User: A tryptophan on a beta strand marks this site on a DUF695 domain-containing protein from Xanthomonadaceae. How does the starting minibinder sit against it?

Target: MDTDRQDWTLYDTDDAEDGPRVWQIREAFPDGLKPAAFPVAVIVEWQYADEGLPDPDTLAALHAFEADLAPLDAPEGDALLTHVIRGGGISELCWYVRDQEAFMQGFNQVLAGKPRYPLAIEFLEDPEWDYRRSIVENFAH

Starting binder: MRAIKFSKLLKAFEENFDEKNREAEVRFEDDDEPFRLYAEPDPENGTLTLIVYDSDGNPLYVLDV

Here is the predicted structure of the unmutated complex.
């Protein structure tokens, strides 16, 4: 069930330089949340093509992957999924987490027994959430 | 650029779909072009899958409802 994403916004963009992109942005966070308590951005990228948006079979696979990872988004706990972005042949998921190593243990545990996906994982020390801010500012009027 | 809250998309699904209507075209106030929504049964799980398309037929988002 994806109904727990009710405070998310879907954007779509298509400019000449970047091509089509679909952005899913989390807009609401728990009351009193401090970004510094979640200082690491964990960025997971799945390259599904050389360019463009996913075809229907690929989108279904990405959706299933996101569903497998849904338990990692724990607003009362240690990690918050902040965006899902697709375009340019890449699907990007981003969590902000309290502790990188603890998050990766859970990440690997929820994927145990699943196919090996073509993922690249990047970690960014970002206690001010500057990366998320840069993404959200794309949509300021 | 188009923007839509996920809650508005779910509301549009609830307002436009029933047993006989498994597709809808939805235009939100600020959009130049409509979204096309299709609800497909998933008989294995007893749920519906909502697929959201742009006006060119590209799938944008899939969710279980």

Model: Binder residues 2, 4 and 6 pair backbone to backbone with target Asp12, Leu10 and Trp8, while residues 59 to 62 lie against neighboring strand and helix surfaces. All structures and binding effects here are predictions and may not match reality.

User: What does Ile4Gln/Leu60His do?

Model: It is expected to hurt. Binder strand residues Ile4 and Leu60 cover target Leu10 and Val22, and the variant finds no reliable placement. Polar side chains probably suit this greasy patch poorly, though either swap could be responsible.

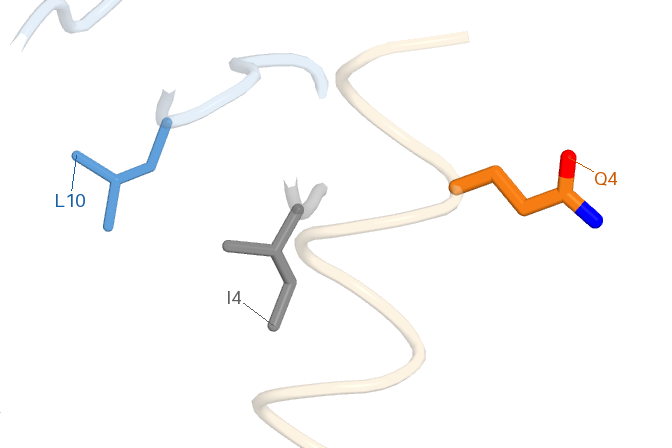
Ile4Gln, overlaid on the earlier pose near target Leu10, with the old side chain gray, the new one orange and target residues blue. These views use one predicted model apiece and draw its polar contacts as dashes; the text counts only contacts that most of the models share.

User: And Phe35Ala/Val65Glu?

Model: This pair is also expected to hurt. The two loop residues only graze target Asp12 and Met1, respectively, so their contacts do not explain why the docking becomes uncertain.

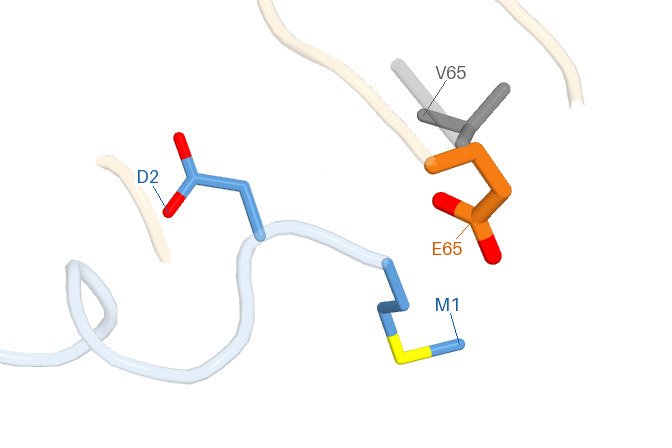
Val65Glu beside target Met1 and Asp2.

User: How about Phe6Trp/Pro59Asp?

Model: No real change is expected, so the start remains the working design. In the binder's helix, Trp6 keeps target Arg5 and Trp8 and trades Asp2 for Leu10. Loop residue Asp59 holds target Leu59 but lets go of Pro56.

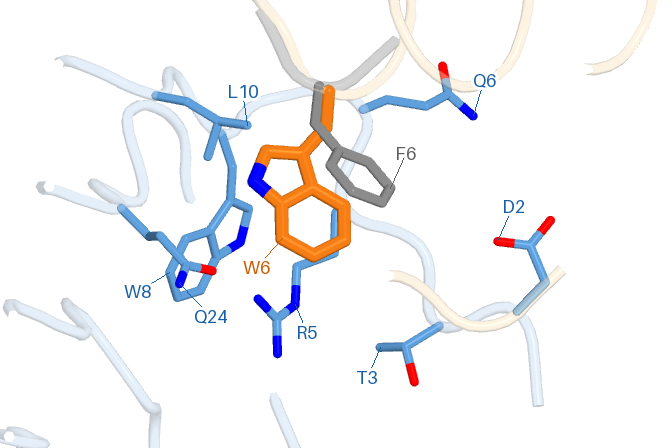
Phe6Trp among target Asp2, Arg5, Trp8 and Leu10.

User: What happens with Ile4Ala/Tyr61Asn?

Model: The prediction is that it hurts. Binder Ile4 rests on target Leu10, while Tyr61, on another strand, meets target Gln24 and hydrogen-bonds to Arg5. Shortening both leaves no convincing complex, perhaps because too little surface is buried.

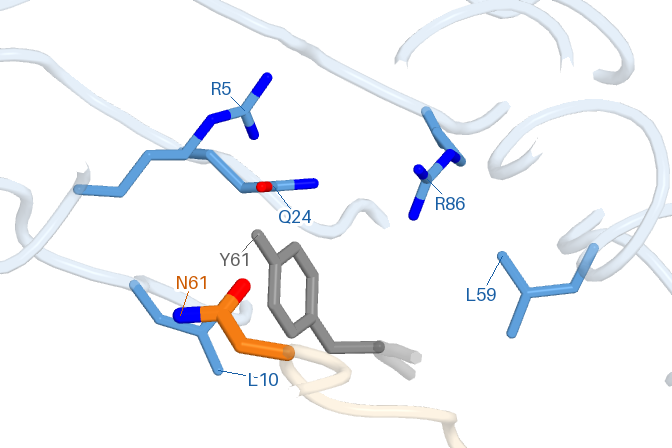
Tyr61Asn, overlaid on the earlier pose near target Arg5, Leu10 and Gln24.

User: And Arg2Gln/Asp64Asn?

Model: Together they are expected to hurt, and the binder's position becomes unclear. Binder Arg2 forms a salt bridge with target Asp12, whereas Asp64 sits near the like charge of target Asp2. Losing the attraction may outweigh any relief from repulsion.

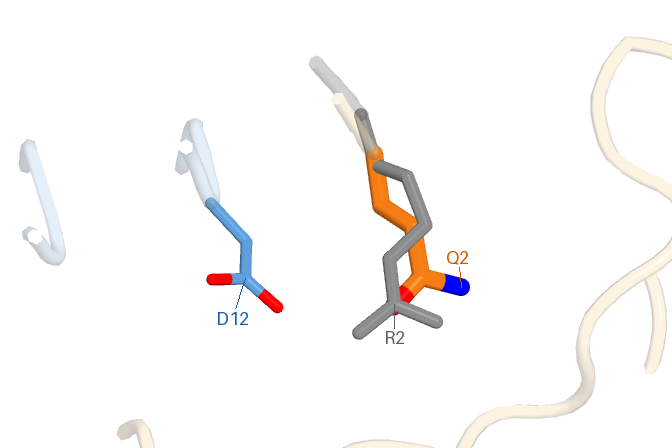
Arg2Gln beside target Asp12.

User: What about Leu63Asn alone?

Model: It is predicted to hurt. This strand residue only brushes target Asp2 and His63, yet the variant has no dependable docking. The leucine may support the binder's own fold.

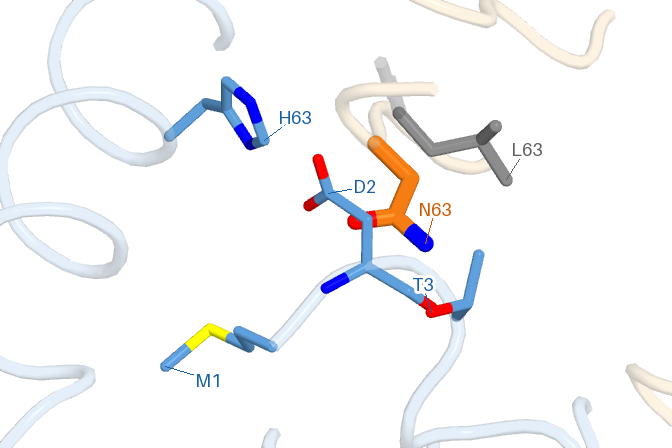
Leu63Asn near target Asp2 and His63.

User: How does Arg2Lys fare?

Model: Binding is expected to stay about level, and the swap is not kept. Lysine preserves the backbone bond to target Asp12 but loses the packing and salt bridge, suggesting that the bridge itself is dispensable.

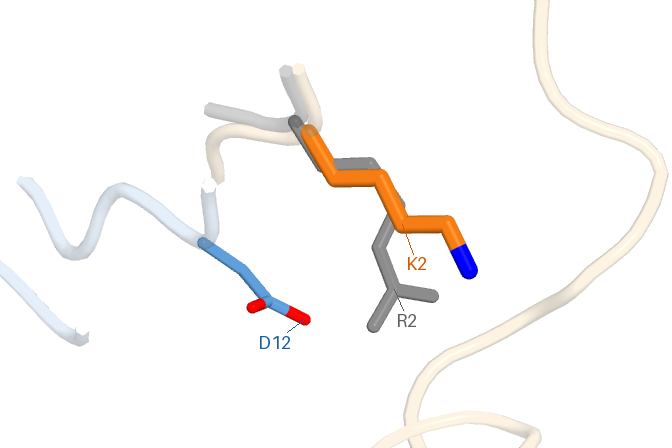
Arg2Lys beside target Asp12.

User: And Phe6Val?

Model: This swap is expected to help, and it enters the working design. Valine keeps target Arg5 and Trp8, leaves Asp2, and adds Gln6 and Leu10. Binder Ser7 gains a backbone bond to target Gln6, although Val62 loses its bond to target His63. A compact side chain may let this segment settle more snugly than either aromatic does.

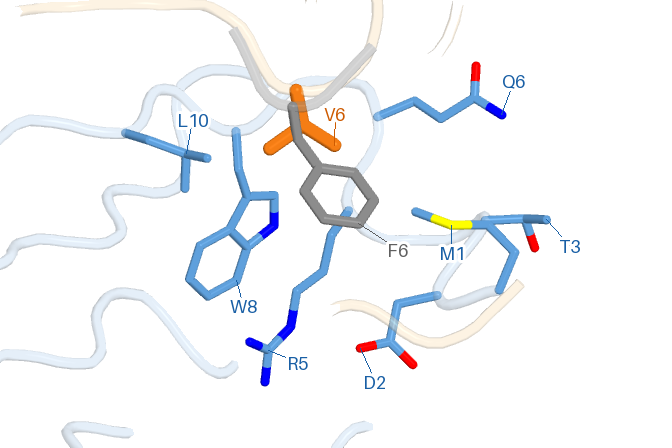
Phe6Val among target Arg5, Gln6, Trp8 and Leu10.

User: From there, what does Met1Leu/Asp64Glu do?

Model: It is expected to hurt. At the binder's tip, Leu1 retains target Tyr11 and Phe139 but drops Thr13. Glu64 still bonds to target His63, but loses Asp64's contact with target Met1 and backbone pairing with Asp2. Either loss could matter.

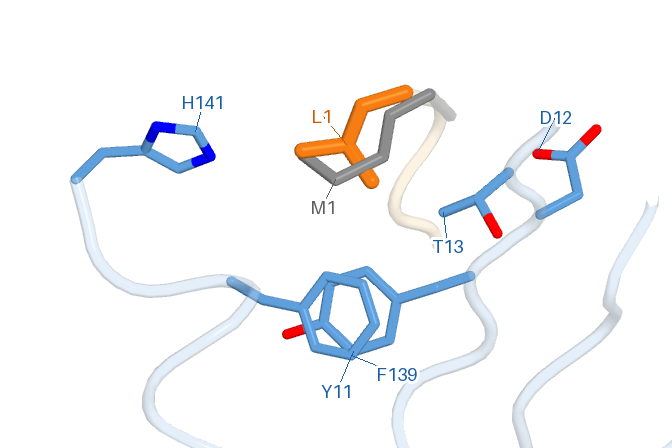
Met1Leu near target Tyr11, Thr13 and Phe139.

User: And Met1Pro?

Model: The predicted effect is neutral, so methionine stays. Proline touches only target Phe139, which suggests that reaching Tyr11 and Thr13 from here adds little.

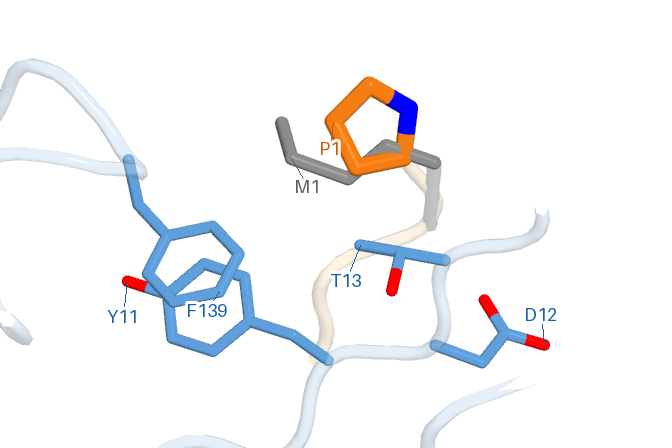
Met1Pro with target Tyr11, Thr13 and Phe139.

User: What of Arg2Glu/Ile4Glu/Pro59Ser?

Model: These are expected to hurt badly, leaving no trustworthy arrangement. In the old placement, Glu2 would face negative target Asp12, Glu4 would put charge against target Leu10, and Ser59 would offer target Pro56 and Leu59 less nonpolar surface. Each is a plausible cost.

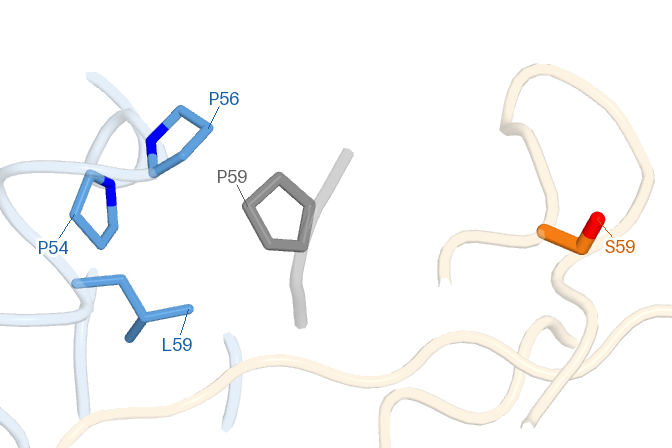
Pro59Ser, overlaid on the earlier pose near target Pro56 and Leu59.

User: How does Tyr61Thr compare?

Model: It is expected to make little difference and is not adopted. In the working design, Tyr61 lies against target Leu10, Val22 and Gln24 and bonds to Tyr11's backbone. Threonine keeps Leu10 and hydrogen-bonds to Gln24, so a small, strand-friendly residue apparently suffices.

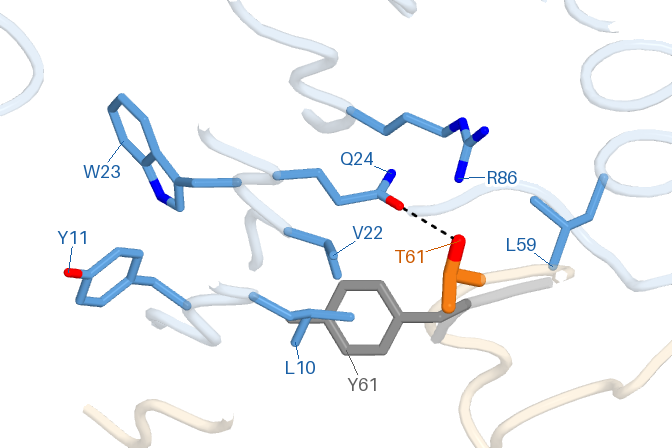
Tyr61Thr among target Leu10, Tyr11, Val22 and Gln24.

User: And Ser7Ala/Leu10Tyr/Tyr61Thr?

Model: The trio is expected to help, and all three carry forward. Binder Leu10 hardly reaches target Gln6, whereas Tyr10 extends from the helix over target Thr3, Arg5 and Gln6 and bonds to Arg5's backbone. Ala7 touches target Gln6 without serine's hydrogen bonds, Thr61 behaves as before, and Arg2 loses its salt bridge. Since Tyr61Thr alone is neutral, the helix swaps probably contribute, though neither is isolated.

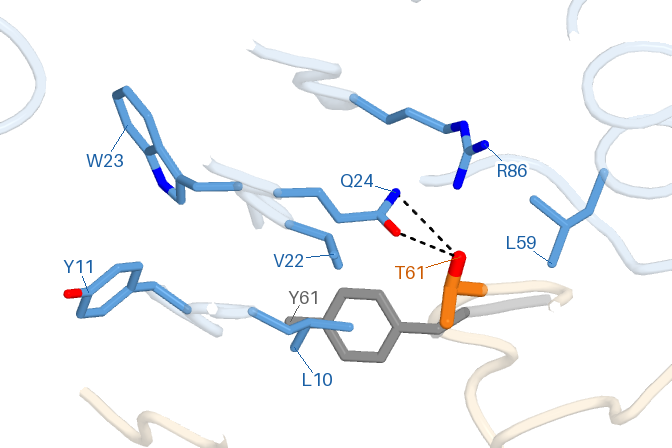
Tyr61Thr in this combination, near target Leu10, Gln24 and Arg86.

User: What does Ala3Lys/Thr49Gln bring?

Model: It is predicted to help and becomes the working design. Lys3 lies on target Tyr11, as alanine does, while Gln49 hydrogen-bonds to target His63, which threonine scarcely reaches. Binder Arg2 regains its salt bridge and Phe35 meets target Leu10, though Tyr10 releases target Arg5. Longer reach from these strands may be useful, but the credit cannot be divided.

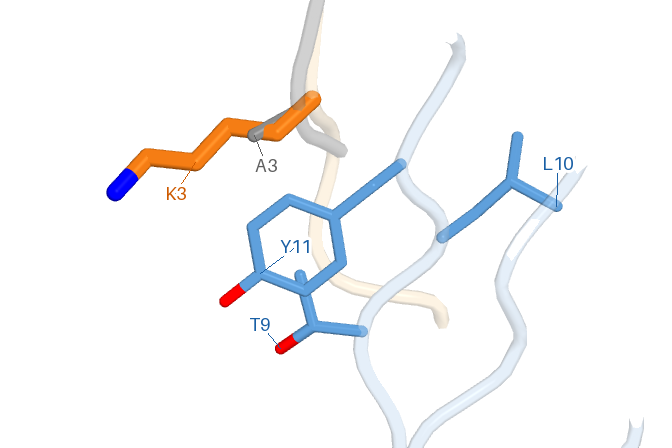
Ala3Lys beside target Thr9, Leu10 and Tyr11.

User: And Asp56Lys?

Model: It is expected to hurt a great deal. Neither residue at this loop position consistently touches the target, and binder Phe35's lost contact with target Asp12 hardly explains so large an effect.

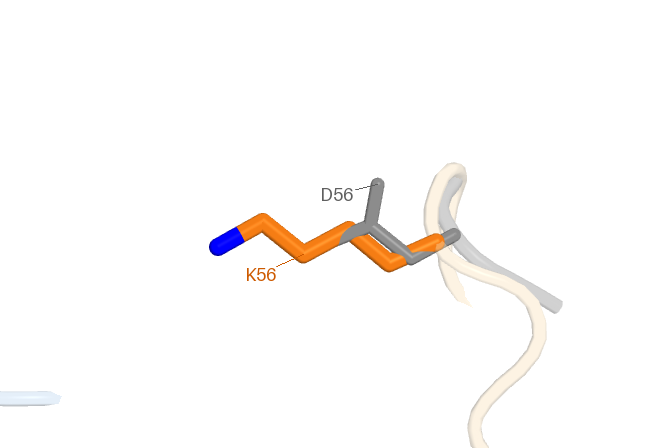
Asp56Lys, with no target residue near enough to draw.

User: What about Leu60Tyr?

Model: Predictions have it hurting sharply. Binder Leu60 nestles against target Asp12 and Val22, its backbone bonded to Arg86. Tyrosine contacts target Leu10 and Val22 and bonds to Asp12, but the Arg86 bond disappears, as does binder Phe35's packing. The larger ring probably crowds this spot.

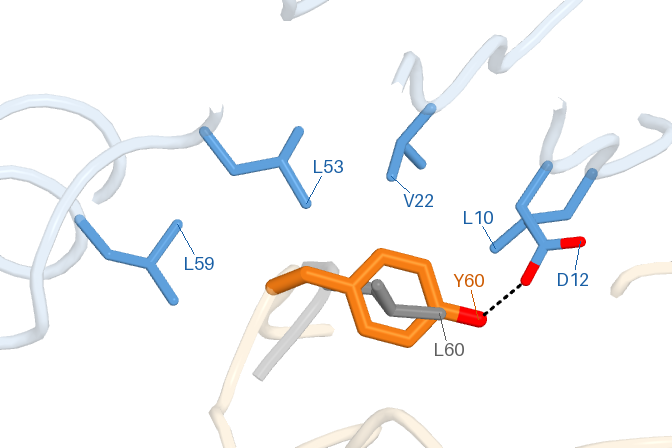
Leu60Tyr among target Leu10, Asp12 and Val22.

User: And Tyr10Lys/Pro59Arg/Leu60Ala?

Model: This variant is expected to hurt severely. Lys10 keeps tyrosine's bond to the backbone of target Asp4 but loses Gln6. Arg59 and Ala60 only skim the target, giving up packing against its Leu59, Asp12 and Val22, and binder Thr61 loses packing too. Stripping this largely nonpolar contact is a likely cause.

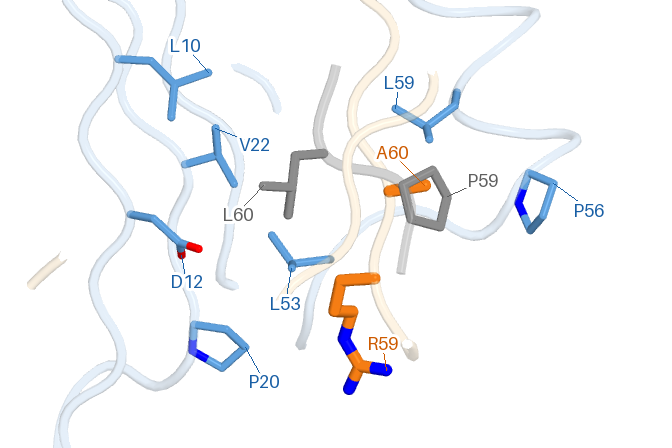
Leu60Ala and Pro59Arg near target Asp12, Val22, Leu53 and Leu59.

User: Which design comes out best, and what does this target want?

Model: The best carries Ala3Lys/Phe6Val/Ser7Ala/Leu10Tyr/Thr49Gln/Tyr61Thr. It is predicted to bind far better than the start, with a confidently modelled interface.

Final binder: MRKIKVAKLYKAFEENFDEKNREAEVRFEDDDEPFRLYAEPDPENGTLQLIVYDSDGNPLTVLDV

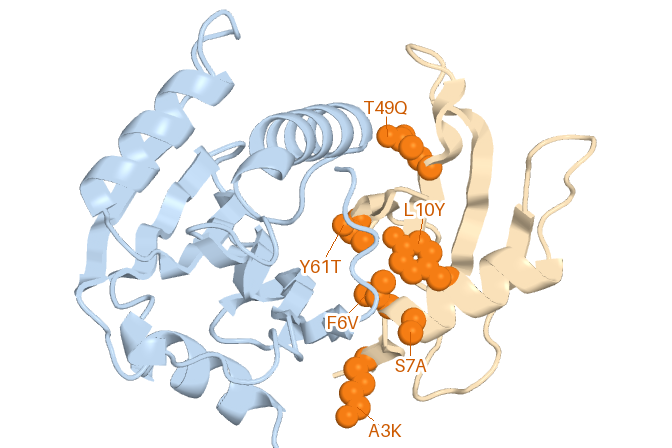
The final complex, with the target pale blue, the binder pale orange and side chains that differ from the start as orange spheres.

The predictions favor backbone pairing along target Trp8, Leu10 and Asp12, supported by compact valine at binder position 6, hydrophobic isoleucine at 4, and arginine or lysine at 2. They also favor leucine at 60 against target Val22, with Pro59 and Val62 covering target Leu59, and either threonine or tyrosine at 61. At the edges, binder Tyr10 on target Gln6 and binder Gln49 bonded to target His63 belong to favorable combinations.

They disfavor tyrosine at 60, asparagine at 63, lysine at 56, and combinations that shrink positions 4 or 60 or make them polar. Positions 56 and 63 deserve care even though they make little or no contact with the target.